The target was a VRR-NUC domain-containing protein from Micromonosporaceae.

Target sequence: MTARRRPEDDFQRKVLDLCKLLHLHTAHFRPAMTAAGRWITPVSGDGKGWPDLTIVGPGGVLFRELKSATGSHRPEQRQWAVWLAEAGQDVAVWKPRDWESGRIAAELDAIRRPAARMAVSGA

Starting binder sequence: DEYDFEDDYQQASPGDDPAFAAALARLSLQQLISLFIYYYNQGGKGVEKLPEFKQIRRAIRRRAAA

Predicted structure:
């Protein structure tokens, strides 16, 4: 019996597929079920609440939470978003609407290529 | 590829439609991505099996590798 994917799992798959096609590097931290039936993220330190997805391209790094249309932030996720933002990192939430509108694709395209470099003026 | 003999290294993937490939070649990468998103938004769970969708994916991947 094949388990059906939830709407947010389909959303994640589409995002990761586009990252692959654009040759971006991704780290996707998914919850795992323990033998006791609890869902945990298998990270240590202050890792609880770390963004689900880190995306690296020649033009930059994105930290993104993938949420369903009705999903809310947990306190740990908000705390990591603050810490990353204070450190100057590009942290945000993506929802399915952002995929449908093309916002996610635009953000990925923006880091696909190195930032343009100005020629040094000497002439 | 140091050698490009005419047509020797043209690769048709299984399922590529040459007329559709010509149409895709006329699109920018952004337009290809928009088409890719359009298929996902409209095609439901079966979209990934569509030959034209697979062809769009290959076109994006090749263009983005340049």
């Amino acid at each position: 019996m094949t388990a059906r994917r939830r709407p947010e799992d389909d959303f994640q798959r589409k995002v990761l597929d586009l990252c692959k096609l654009l040759h971006l590097h991704t780290a996707h931290f998914r919850p795992a079920m323990t033998a006791a039936g609890r869902w945990i993220t298998p990270v240590s330190g202050d890792g609880k609440g770390w963004p689900d997805l880190t995306i690296v391209g020649p033009g930059g790094v994105l930290f993104r939470e993938l949420k369903s249309a009705t999903g809310s932030h947990r306190p740990e996720q908000r705390q990591w978003a603050v810490w990353l933002a204070e450190a100057g990192q590009d942290v945000a939430v993506w929802k399915p609407r952002d995929w449908e509108s093309g916002r996610i694709a635009a953000e990925l395209d923006a880091i696909r290529r190195p930032a343009a470099r100005m020629a040094v003026s000497g002439a | 590829d140091e050698y490009d003999f005419e047509d020797d290294y043209q690769q048709a993937s299984p399922g590529d439609d040459p007329a559709f490939a010509a149409a895709l070649a006329r699109l920018s990468l952004q337009q290809l991505i928009s088409l890719f998103i359009y298929y996902y938004n409209q095609g439901g769970k079966g979209v990934e099996k569509l030959p034209e969708f697979k062809q769009i994916r290959r076109a994006i991947r090749r263009r983005a590798a340049a």

Every structure and binding outcome described here came from prediction, and none from measurement.

The first variant was I37V+Y40F+E48D. On the binder, Ile37 had rested on target Trp99, Tyr40 had packed against target Lys14 and Trp99 while hydrogen-bonding to Asp17, and loop residue Glu48 had formed a salt bridge with target Arg13. The combination was predicted to be harmful, leaving the starting sequence as the working design. No reliable binding pose emerged, but phenylalanine lacks the hydroxyl needed to reach Asp17, and the shorter aspartate may have fallen short of Arg13.

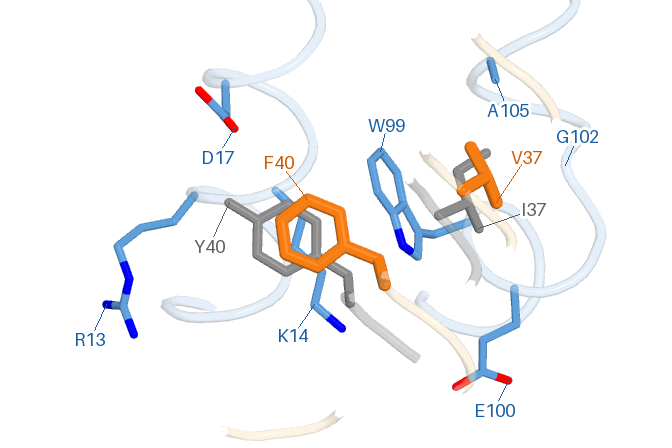
Y40F and I37V near target Lys14, Asp17 and Trp99, with old side chains in gray, new ones in orange and target residues in blue. These views use one predicted model apiece and draw its polar contacts as dashes; the text goes by what most predictions agree on, which may be fewer bonds.

E48F+I60K replaced the binder's partner for Arg13 and a helix 3 isoleucine that lay against target Leu21. This variant was expected to be a much weaker binder and was dropped. Its placement was uncertain, though removing a salt bridge and putting a charge beside a leucine could both have been costly.

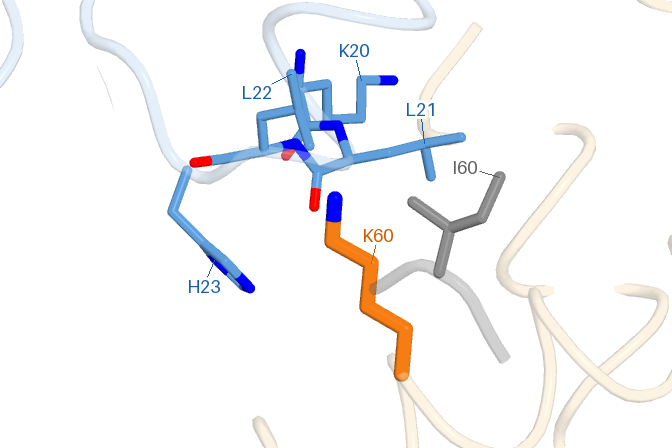
I60K near target Leu21 and Leu22, with the variant overlaid on the earlier design's pose.

R61L+A64R altered helix 3, where Arg61 had made a backbone hydrogen bond with target His23 and Ala64 had sat against target Leu22. The pair was predicted to diminish binding sharply and was discarded. New contacts could not be assigned, but a long, charged arginine may have fitted poorly in the space of a methyl group.

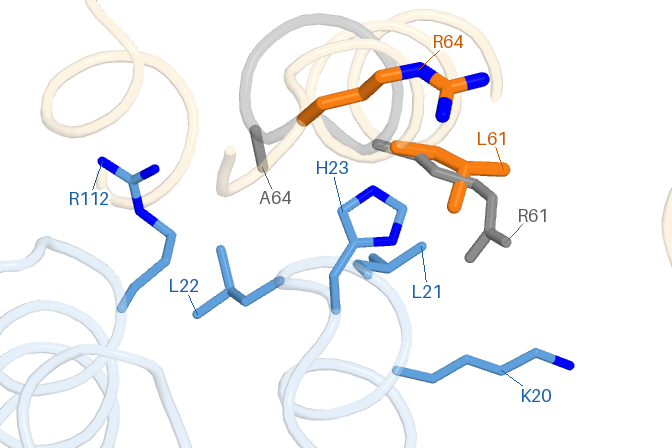
R61L and A64R near target Leu22 and His23.

In Q30R+E48P+A64L, the original binder residues had hydrogen-bonded to target Asp109, paired with Arg13 and touched Leu22, respectively. The replacements were predicted to be very harmful and were not kept. No convincing complex was modelled. Proline cannot form the salt bridge, and leucine, although nonpolar, may have been too bulky at position 64.

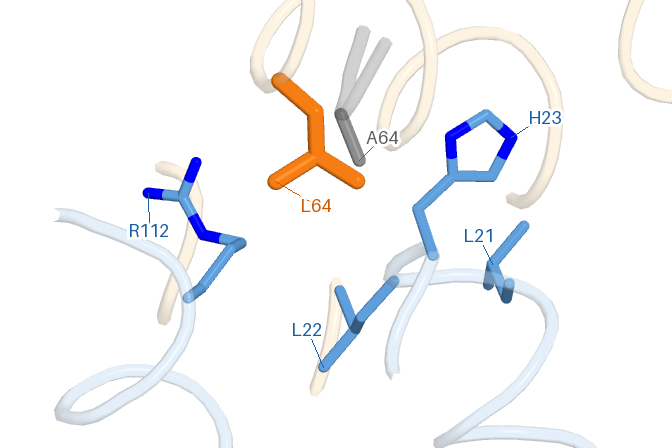
A64L near target Leu21 and Leu22.

L29K+Y40F changed two helix 2 residues: Leu29, which had packed against target Arg112, and Tyr40, the hydrogen-bond partner of Asp17. A far weaker binder was expected, with no dependable pose, and the working design stood. Lysine may have been a poor substitute for a nonpolar contact with the arginine, compounding the loss of the hydroxyl.

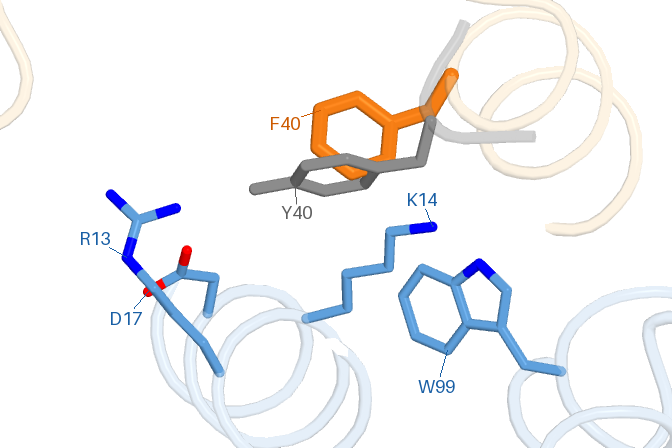
Y40F near target Lys14, Asp17 and Trp99.

Y40F+R57Y involved both binder residues that engaged Asp17. Arg57, in helix 3, had formed a salt bridge with it while lying along target Leu21. This variant was predicted to diminish binding greatly and was set aside. Its contacts were unresolved, but Asp17 had probably lost its hydrogen bond and its counter-charge together.

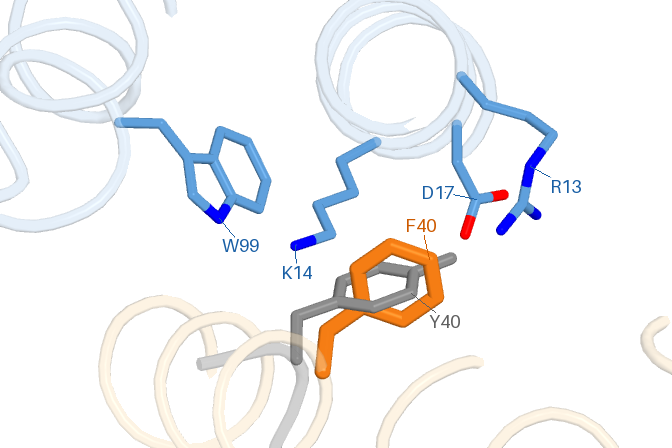
Y40F near target Asp17 and Trp99, with the variant superimposed on the earlier design's pose.

I33V+Y40F combined the same tyrosine replacement with a shortening of Ile33, which had packed from helix 2 onto target Leu18. The two were predicted to be harmful and were not retained. Without a trustworthy pose, reduced coverage of Leu18 could not be separated from the missing hydroxyl.

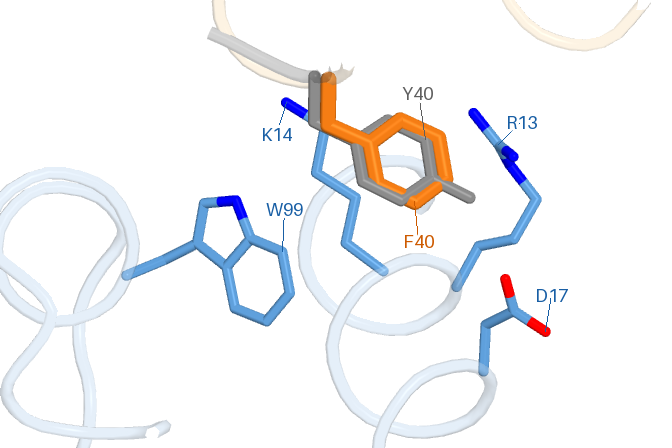
Y40F beside target Lys14, Asp17 and Trp99.

R57L+A64H exchanged the helix 3 residues that had contacted Asp17 and Leu21 (Arg57) and Leu22 (Ala64). Binding was predicted to diminish steeply, so neither was adopted. The binder could not be placed with confidence. Leucine offers no charge to Asp17, and histidine may have crowded Leu22.

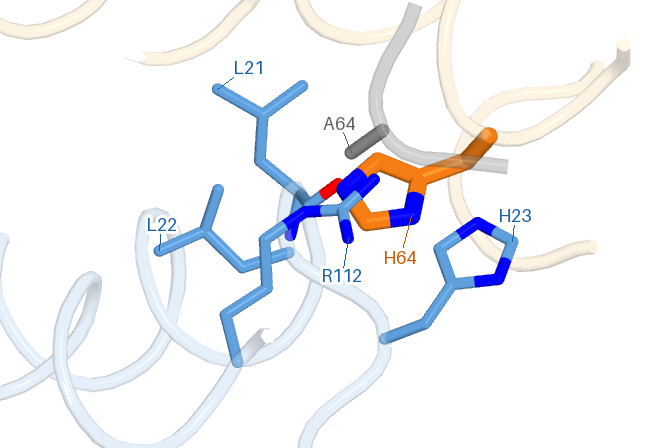
A64H near target Leu22 and His23.

Q30H+Y40W replaced the two helix 2 residues that had hydrogen-bonded to target Asp109 and Asp17. The variant was expected to be a weaker binder and was passed over. No firm pose was available. Both new rings can donate hydrogen bonds, but perhaps not at the distances and angles the originals had offered.

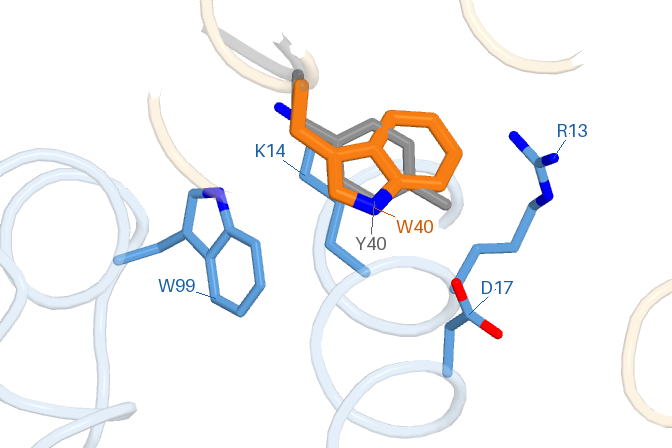
Y40W near target Lys14, Asp17 and Trp99.

E48P+I60M+R61E changed the binder residues that had met Arg13, Leu21 and His23, in that order. Together they were predicted to be harmful, and the working design was unchanged. The interface was unresolved, leaving the lost salt bridge, the more flexible methionine and the charge reversal all as possible causes.

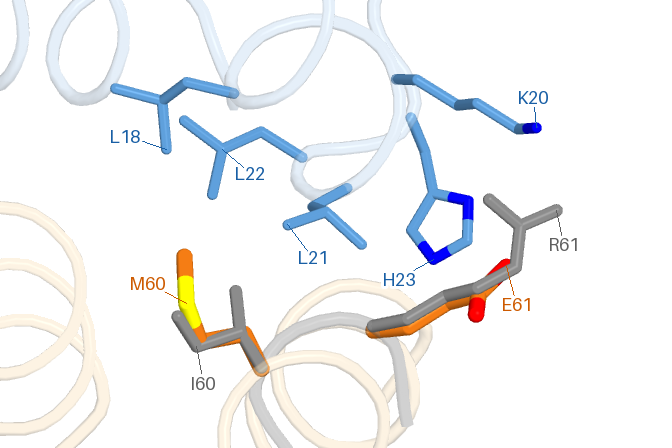
I60M and R61E near target Leu21 and His23.

L29E+Y40F returned to the leucine against Arg112 and the tyrosine bonded to Asp17. It was predicted to diminish binding severely, gave no reliable pose and was rejected. Either charge at position 29 had now accompanied a large predicted loss, suggesting a preference for a nonpolar side chain, although Y40F was present both times.

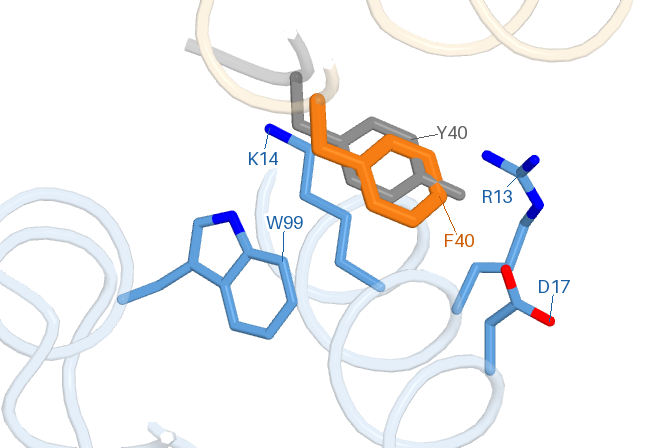
Y40F alongside target Lys14, Asp17 and Trp99.

I37H+K45Y replaced the isoleucine on Trp99 and a binder loop lysine that had only grazed target Arg4 and Arg5. A weaker binder was expected, and the pair was dropped. Contacts could not be established, but a polar imidazole may have suited the tryptophan surface less well than an aliphatic group.

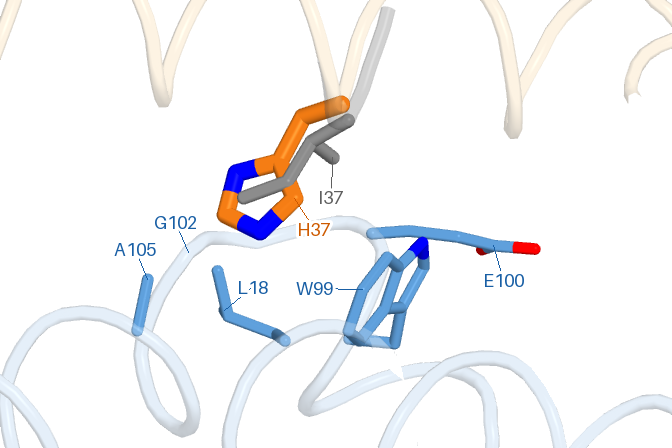
I37H near target Trp99 and Glu100.

L29M+E48Q+R61K made conservative replacements at the binder's contacts with Arg112, Arg13 and His23. The set was predicted to be harmful and was not carried forward. Its pose was uncertain. Glutamine retains the size of glutamate without its charge, so the salt bridge to Arg13 may have mattered.

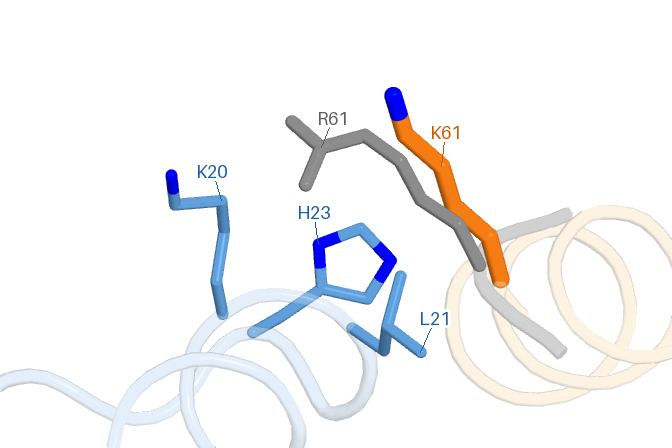
R61K near target Leu21 and His23.

Q30Y+A64Q enlarged the binder residues that had hydrogen-bonded to Asp109 and packed on Leu22. This variant was expected to be a much weaker binder and was discarded. No credible complex resulted. Four larger residues at position 64 had now accompanied large predicted losses, consistent with limited room there, though none was tested alone.

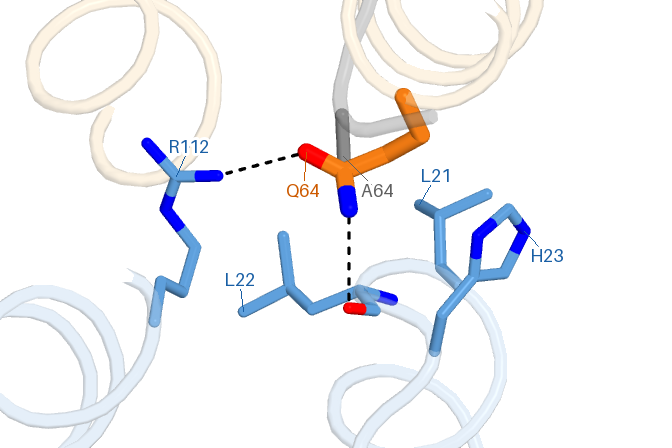
A64Q near target Leu21 and Leu22.

L29I+I37V changed the helix 2 residues that had packed on Arg112 and Trp99. The pair was predicted to boost binding and became the working design. Ile29 and Val37 kept the same partners, so the contacts did not explain the gain, though a subtly better fit was plausible. Because I37V had also appeared in the first variant, the predicted loss there more likely arose from Y40F or E48D.

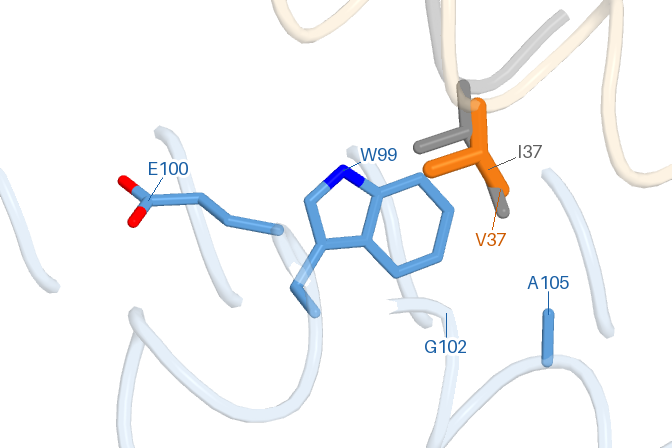
I37V near target Trp99 and Glu100.

R26S+I60V altered Arg26 in binder helix 1, which had no persistent target contact, and Ile60, which in the working design only brushed Leu21 and Leu22. The variant was expected to be a much stronger binder, and both replacements were carried forward. Ser26 made no lasting contact either, but Val60 packed on Leu21, and binder Arg61 now did too. The smaller valine may have let helix 3 settle closer, although an indirect effect of R26S could not be excluded.

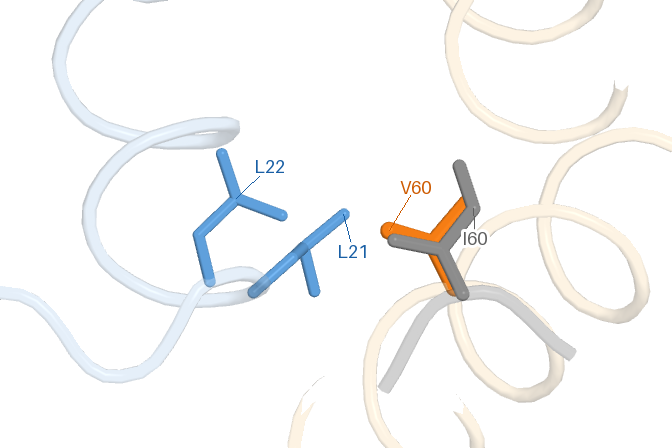
I60V near target Leu21 and Leu22.

S13D+F36I+Q42H replaced binder Ser13, in a loop, and Gln42, in helix 2, neither in steady contact with the target, along with Phe36, which had packed on target Leu18, Leu21 and Trp99. The combination was predicted to be helpful and became the working design. Asp13 and His42 formed no stable contacts, Ile36 only skimmed Leu18 and Leu21, and Val60 lost its packing on Leu21. These sparser contacts did not account for the improvement, and no single replacement could be credited.

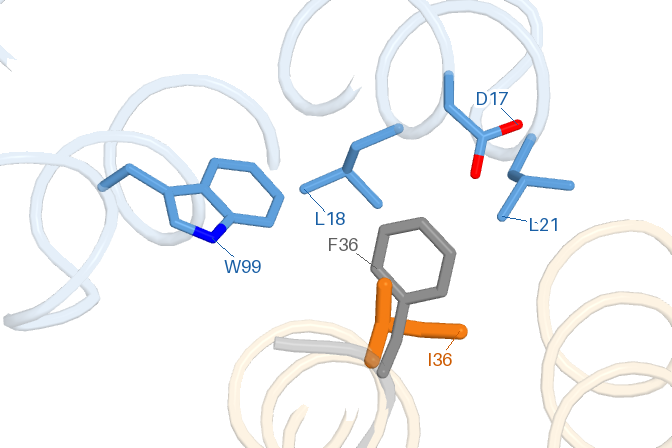
F36I near target Leu18, Leu21 and Trp99.

This last variant was the best overall, carrying S13D+R26S+L29I+F36I+I37V+Q42H+I60V. It had a confidently modelled interface and was expected to be a far stronger binder than the starting design.

Final binder sequence: DEYDFEDDYQQADPGDDPAFAAALASLSIQQLISLIVYYYNHGGKGVEKLPEFKQIRRAVRRRAAA

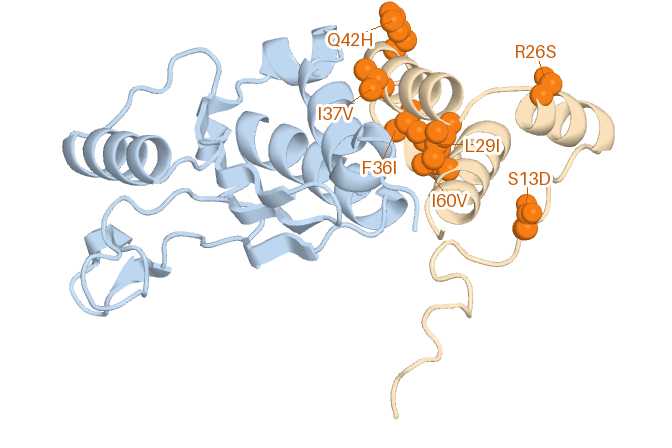
The whole final complex, with the target in pale blue, the binder in pale orange and side chains that differ from the start as orange spheres.

For this target, the predictions favored compact aliphatic side chains on binder helix 2: Ile29 against target Arg112, Ile33 against Leu18, Leu22 and Asp109, and Val37 against Trp99. On helix 3, they favored a small residue, Ala64, facing target Leu22, with Ala65 just beyond it touching His23. Valine at 60 and isoleucine at 36 were compatible with the best predicted binding, though neither packed firmly in the final model.

The predictions also favored keeping the polar contacts. Target Asp17 was held by a hydrogen bond from binder Tyr40 and a salt bridge from Arg57, and these two also packed on the target, Tyr40 on Lys14 and Trp99 and Arg57 on Leu21. Binder Glu48 paired with Arg13, Gln30 hydrogen-bonded to Asp109, Asn41 to Trp99 and the Glu100 backbone, and Arg61 made a backbone hydrogen bond with His23.

The predictions disfavored variants that put a charge at binder position 29 or lysine at 60, placed histidine at 37, enlarged Ala64, or replaced Gln30, Tyr40, Glu48, Arg57 or Arg61. Since every variant combined several replacements, these preferences were inferred from combinations and not established for any position alone.